# Mutating a minibinder against the phosphocarrier protein HPr

The target is the phosphocarrier protein HPr from a Bacillota bacterium.

Target sequence: MRMKEFTMRITNETGLHARPAARVVILATKFKSQIYALKDGEKADLKSLLALLSLGICQNDQITIRAEGKDENRAVKLITMLLNELNQQ

Starting minibinder: MEEIIEEFREEFDFLVDALAEEVREKGIPVTEALLKAGKRAFEKQLEFVKKIVRLKKAGEITEEEFRKAFHKARKEVAKAFERLIEILVKQAEQ

Predicted structure:
């Protein structure tokens, strides 16, 4: 099994706060892969709202989405699409 | 600026809900002490957030300084909740 990663910048003025973070978590739970958000050497389970909020992702933060599992490609693709949508808000 | 404080309060509500769901899935009872500890962590940071809102309105800090401080306050509350979960899991594992 290989893994899939994608690195992007959060540009939304309020960052990845509770409401958008919850949407990301809900989407992530639909995949069987293990999925992480990585920021500045810290790693958070993308299926845990508490863990994701603990990263404190704000505007201009660079984050990496990493998925490991049978649906890793779909997971990274769809999660980054959602994050890009949130960046437009 | 009142919107920032409301967003911070809303984030606390999300954290409480996330905590409740996680402990329920693990079969761990929620105690008054747990809720009180989470609330204390939030109230401490809420007072800090109110101060930096006033400083920004008074022109004492920049927008960048405000965002950094606000982000730190958000991070501190979320970490406190995460730590509470870790403690409860450890106690349940014996």
């Amino acid at each position: 099994m290989r893994m899939k990663e994608f690195t992007m910048r959060i540009t939304n003025e309020t960052g990845l706060h509770a409401r958008p973070a919850a949407r990301v978590v809900i989407l992530a739970t639909k995949f069987k892969s293990q999925i992480y958000a990585l920021k500045d050497g810290e790693k958070a389970d993308l299926k845990s709202l508490l863990a994701l909020l603990s990263l404190g992702i704000c505007q201009n933060d660079q984050i990496t989405i990493r998925a490991e599992g049978k649906d890793e490609n779909r997971a990274v693709k769809l999660i980054t699409m959602l994050l890009n949508e949130l960046n437009q808000q | 600026m009142e919107e920032i404080i409301e967003e911070f309060r809303e984030e606390f509500d999300f954290l409480v809900d996330a905590l409740a769901e996680e402990v329920r899935e693990k079969g761990i009872p929620v105690t008054e002490a747990l809720l009180k500890a989470g609330k204390r962590a939030f109230e401490k940071q809420l007072e800090f957030v109110k101060k930096i809102v006033r400083l920004k309105k008074a022109g004492e800090i920049t927008e960048e300084e405000f965002r950094k401080a606000f982000h730190k306050a958000r991070k501190e509350v979320a970490k406190a909740f995460e730590r509470l979960i870790e403690i409860l899991v450890k106690q349940a594992e014996q």

All structures here, and all gains, losses and neutral effects, are computed estimates rather than measurements.

## 1. Position 10

Mutating the binder from E to F at position 10 is predicted to destabilize the complex. Neither this variant nor the starting design docks reliably, so contacts cannot explain the difference. The starting sequence remains the working design.

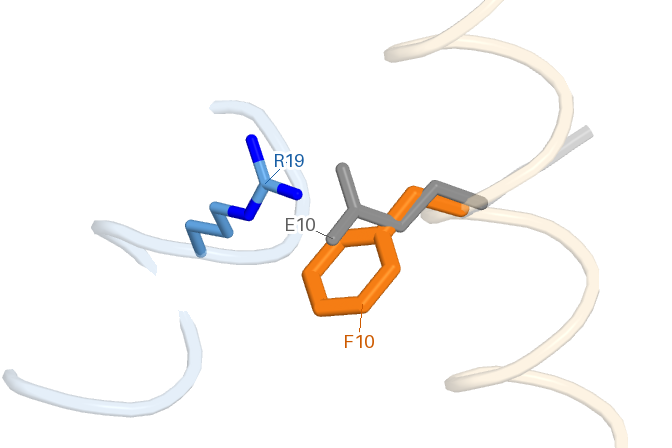
E to F at position 10 near target R19, with the old side chain gray, the new one orange and target residues blue. In every panel, a dashed line is a polar contact in that particular model; the text follows the consensus of the predictions, so the two can differ.

## 2. Positions 14 and 70

Together, F to Y at position 14 and F to Y at position 70 are predicted to stabilize the complex. A defined binding mode appears, with Y14 on the binder's first helix resting against target A18, R19, A22 and L49. Y70, on the third helix, makes no lasting target contact. Tyrosine's ring and polar tip may suit the partly charged patch around Y14, but the mutations' effects cannot be separated. Both enter the working design.

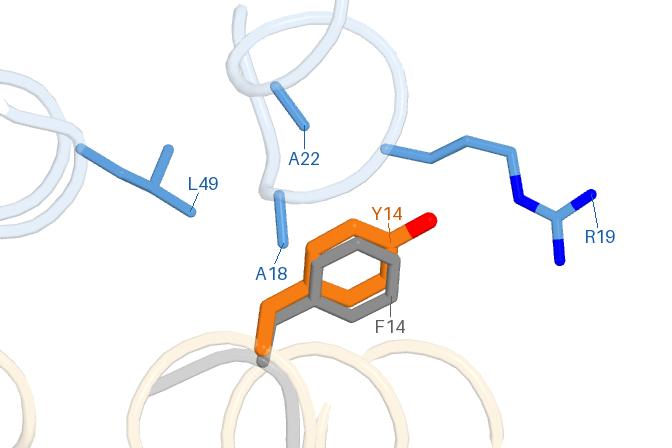
F to Y at position 14, with target A18, R19, A22 and L49.

## 3. Positions 11 and 81

Combining E to D at position 11 with F to Y at position 81 is predicted to destabilize the complex severely. In the working design, E11 hydrogen-bonds to the backbone of target A18 and lies against that residue and L53, while F81 touches target L50. The variant has no dependable placement. A shorter acid or a hydroxyl beside a leucine could be responsible, and neither mutation is kept.

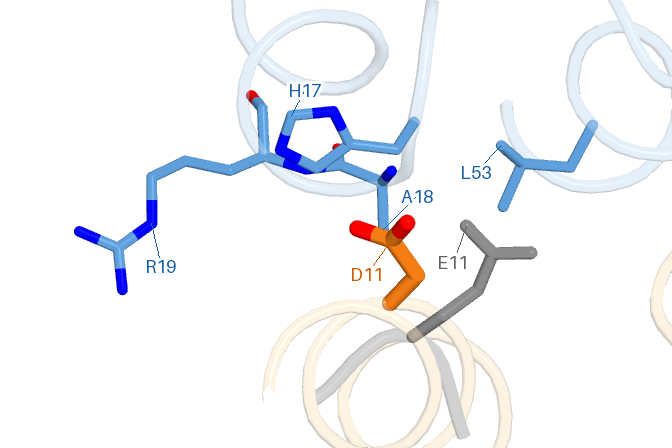
E to D at position 11, overlaid on the earlier design's pose, with target H17, A18, R19 and L53.

## 4. Positions 81 and 82

Strong destabilization is predicted for F to Y at position 81 with E to A at position 82. Binder E82 hydrogen-bonds to target S54, which alanine's side chain cannot do, and tyrosine makes the ring beside target L50 more polar. Docking becomes uncertain, and the pair is dropped with the cause unresolved.

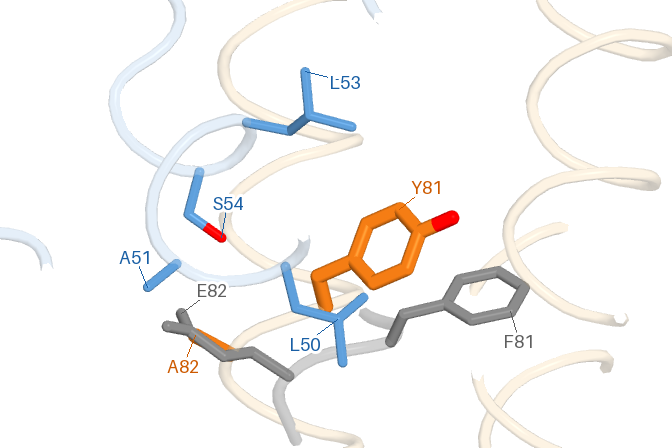
F to Y at position 81 and E to A at position 82, overlaid on the earlier design's pose, with target L50, A51, L53 and S54.

## 5. Position 11

On its own, E to D at position 11 is predicted to destabilize the complex greatly. No reliable binding mode remains. Aspartate keeps the charge but is one methylene shorter, suggesting that glutamate's length lets it reach the target A18 backbone while also covering L53. E11 stays.

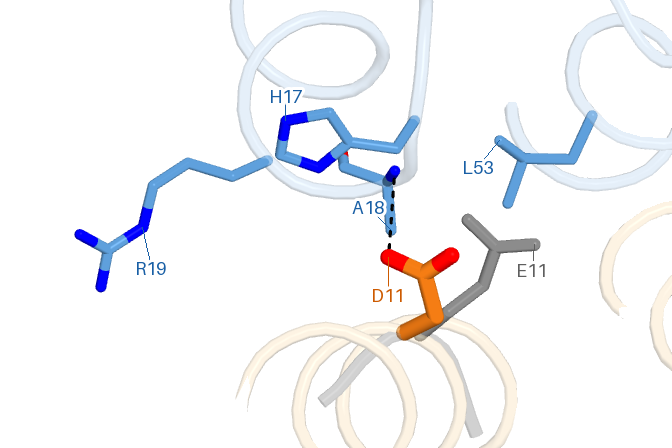
E to D at position 11, with target H17, A18, R19 and L53.

## 6. Position 48

F to V at position 48 is predicted to leave the stability of the complex essentially unchanged. This site on the binder's second helix has no persistent target contact with either residue, which probably explains the tolerance. The working design retains F48.

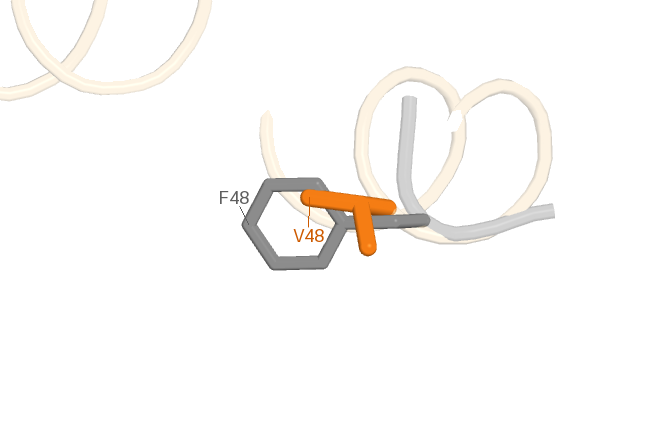
F to V at position 48, with no target residue near enough to show.

## 7. Positions 14 and 82

The variant carrying Y to F at position 14 and E to A at position 82 is predicted to destabilize the complex sharply. It removes both the hydroxyl from the ring beside target R19 and the carboxylate that bonds to target S54. Its placement is uncertain, and either loss could be the cause. Both mutations are discarded.

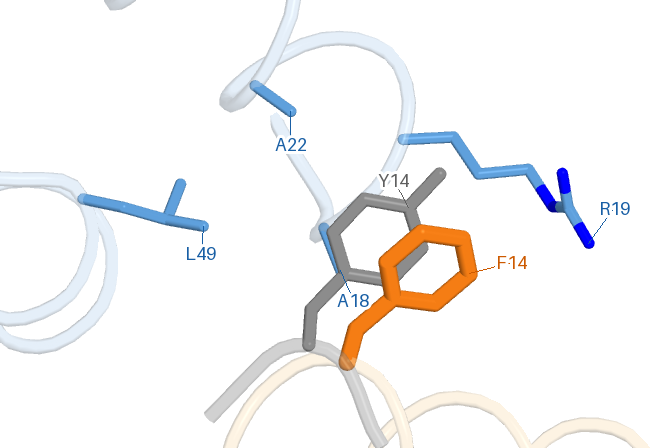
Y to F at position 14, with target A18, R19, A22 and L49.

## 8. Position 81

Changing F to W at position 81 is predicted to destabilize the complex substantially. Phenylalanine sits against target L50, whereas the tryptophan variant finds no settled orientation. The larger ring system may not fit here, consistent with the results for both variants carrying Y81. F81 is retained.

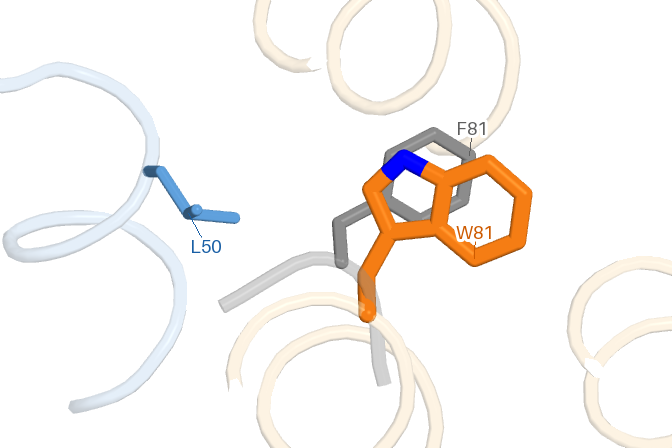
F to W at position 81, with target L50.

## 9. Positions 71 and 82

Stabilization is predicted for H to R at position 71 combined with E to L at position 82. Binder H71 touches target C58. Arginine keeps that contact, reaches G56 and forms a salt bridge with D61, although it approaches the similarly charged K39. Binder L82 trades the hydrogen bond to target S54 for hydrophobic contact with L50.

Elsewhere, binder E7, R67 and R74 gain packing against target T14, Q59 and G56, respectively. Either mutation could account for the benefit, and both join the working design.

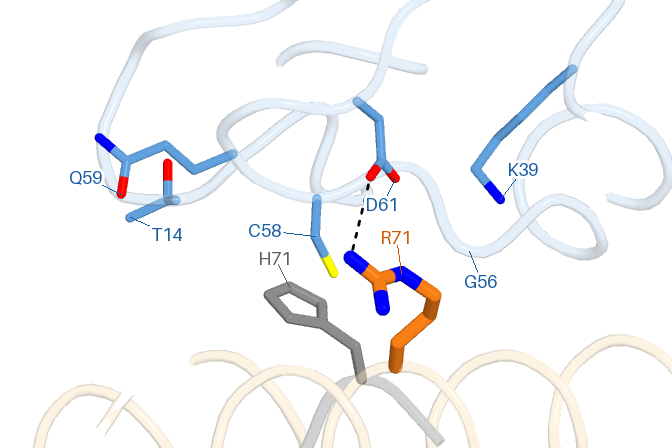
H to R at position 71, with target K39, G56, C58 and D61 among the residues shown.

## 10. Positions 11 and 82

E to D at position 11 with L to A at position 82 is predicted to destabilize the complex heavily. The mutations shorten the side chain spanning target A18 and L53 and the one meeting target L50. The variant no longer docks convincingly, perhaps because both helices lose some grip, and it is set aside.

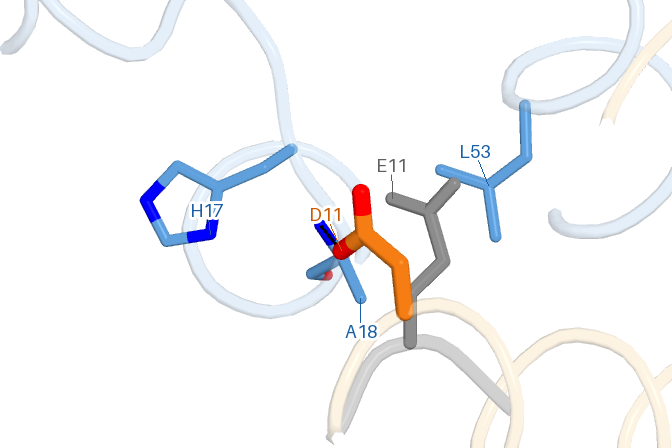
E to D at position 11, with target H17, A18 and L53.

## 11. Position 11

In the current working design, E to D at position 11 alone is again predicted to destabilize the complex severely. Once more the binding mode becomes uncertain. R71 and L82 apparently cannot compensate for a shorter reach toward target A18 and L53, so E11 remains.

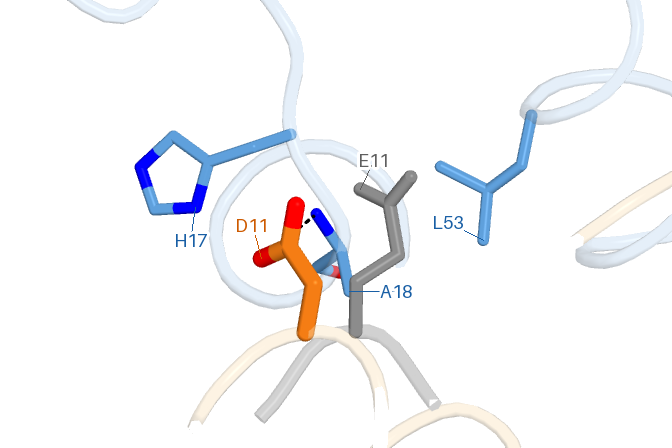
E to D at position 11, beside target H17, A18 and L53.

## 12. Positions 11 and 85

Pairing E to D at position 11 with I to V at position 85 is predicted to destabilize the complex greatly. This variant does dock. D11 keeps the hydrogen bond to the target A18 backbone but loses L53, suggesting that the bond alone is insufficient. Both residues at position 85 only graze target L50.

Binder L15 and R74 also lose their packing on target L50 and G56, respectively, while binder K75 gains contact with target S54. Since D11 is harmful alone, the effect of V85 is unclear. Neither is adopted.

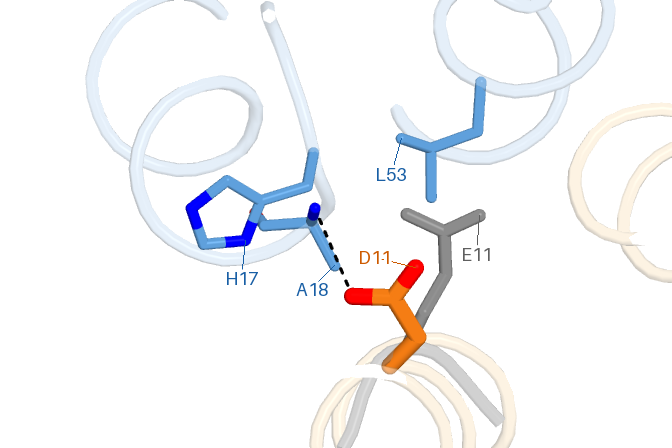
E to D at position 11, shown against target H17, A18 and L53.

## 13. Position 74

A large destabilization is predicted for R to L at position 74. Binder R74 hydrogen-bonds to the backbones of target L16 and I57 and lies against G56, engaging separate loops. Leucine's side chain cannot donate hydrogen bonds, which probably explains why reliable docking disappears. R74 stays.

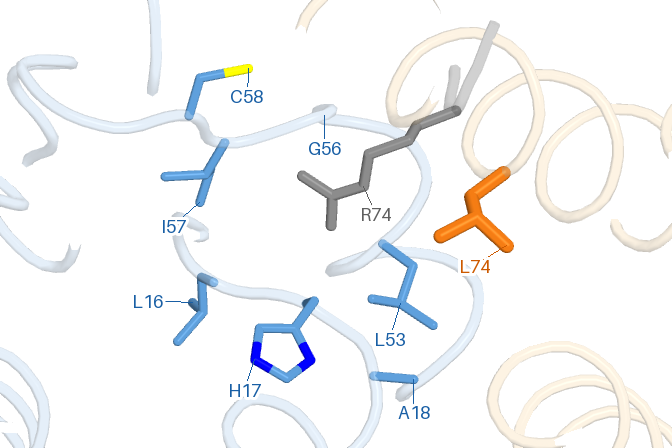
R to L at position 74, with target L16, G56 and I57 among the residues shown.

## 14. Position 82

By itself, L to A at position 82 is predicted to destabilize the complex strongly. Alanine loses leucine's contact with target L50, and binder A18 also loses contact with target L49. Glutamate and leucine both reach the target from this position, so a methyl group appears too short. L82 is kept.

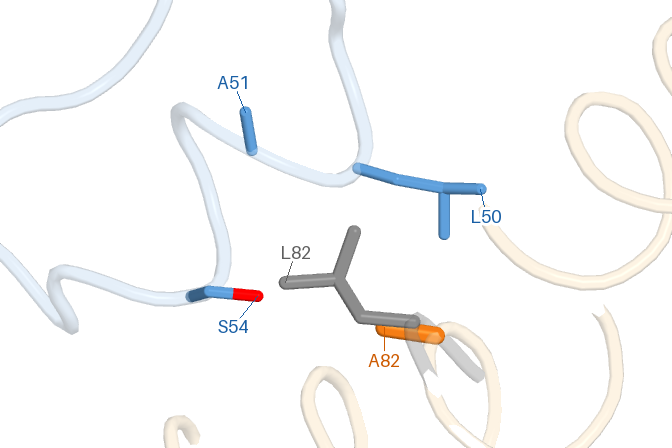
L to A at position 82, with target L50, A51 and S54.

## 15. Positions 14 and 67

Y to F at position 14 together with R to K at position 67 is predicted to destabilize the complex substantially. F14 touches the same target residues as Y14. Binder R67 both hydrogen-bonds to and packs against target Q59, whereas K67 only bonds to its backbone. Binder R71 gains a hydrogen bond to the target G56 backbone. These modest shifts do not explain so large an effect, and neither mutation is carried forward.

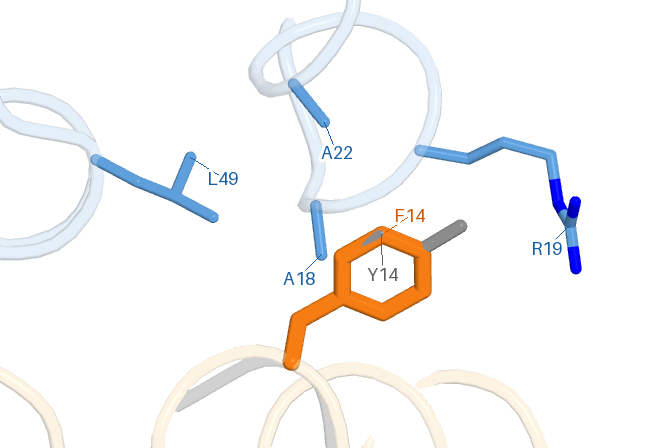
Y to F at position 14, beside target A18, R19, A22 and L49.

## 16. Position 71

R to S at position 71 is predicted to stabilize the complex. Serine gives up the salt bridge with target D61 and the packing on G56 and C58, but hydrogen-bonds to K39 and the G56 backbone. Replacing a repulsion from K39 with a hydrogen bond plausibly outweighs those losses. S71 enters the working design.

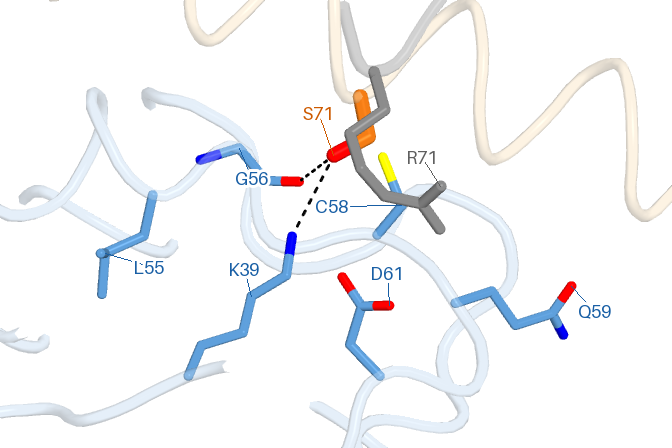
R to S at position 71, with target K39, G56, C58 and D61 among the residues shown.

## The resulting design

The best design carries Y14, Y70, S71 and L82. It docks with confidence and is predicted to form a far more stable complex than the starting sequence.

Final sequence: MEEIIEEFREEFDYLVDALAEEVREKGIPVTEALLKAGKRAFEKQLEFVKKIVRLKKAGEITEEEFRKAYSKARKEVAKAFLRLIEILVKQAEQ

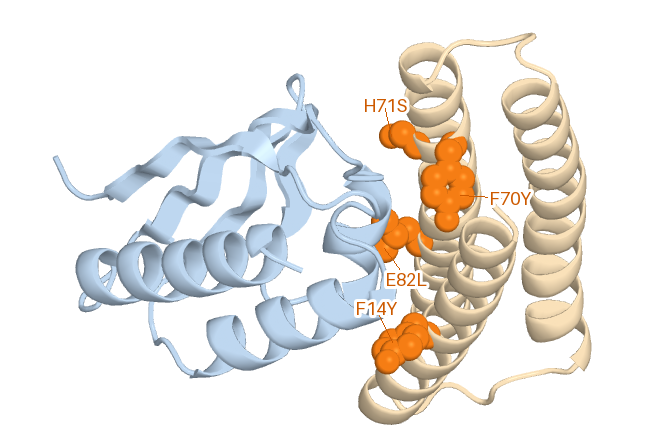
The final complex, with the target pale blue, the binder pale orange and side chains that differ from the start as orange spheres.

## What the predictions favor against HPr

The binder's first and third helices carry the modelled interface. On the first, the predictions favor glutamate at position 11, long enough to bond to the target A18 backbone and cover L53. They also favor tyrosine at position 14, although its contribution is never isolated. Binder L15 and A18 add nonpolar contact with target L50, and binder E10 pairs with target R19.

On the third helix, the predictions favor arginine at position 74 to bond to the target's loop backbones, a small polar residue at 71 beside target K39, and leucine at 82 against target L50. Binder R67 meets target Q59, while binder K75 and K79 form salt bridges with target E42. Phenylalanine remains preferred at position 81, despite having no steady target contact in the final model.

The predictions argue against shortening the side chains at 11 or 82, enlarging the ring at 81, replacing the hydrogen-bond donor at 74 with leucine, and placing a positive charge beside target K39.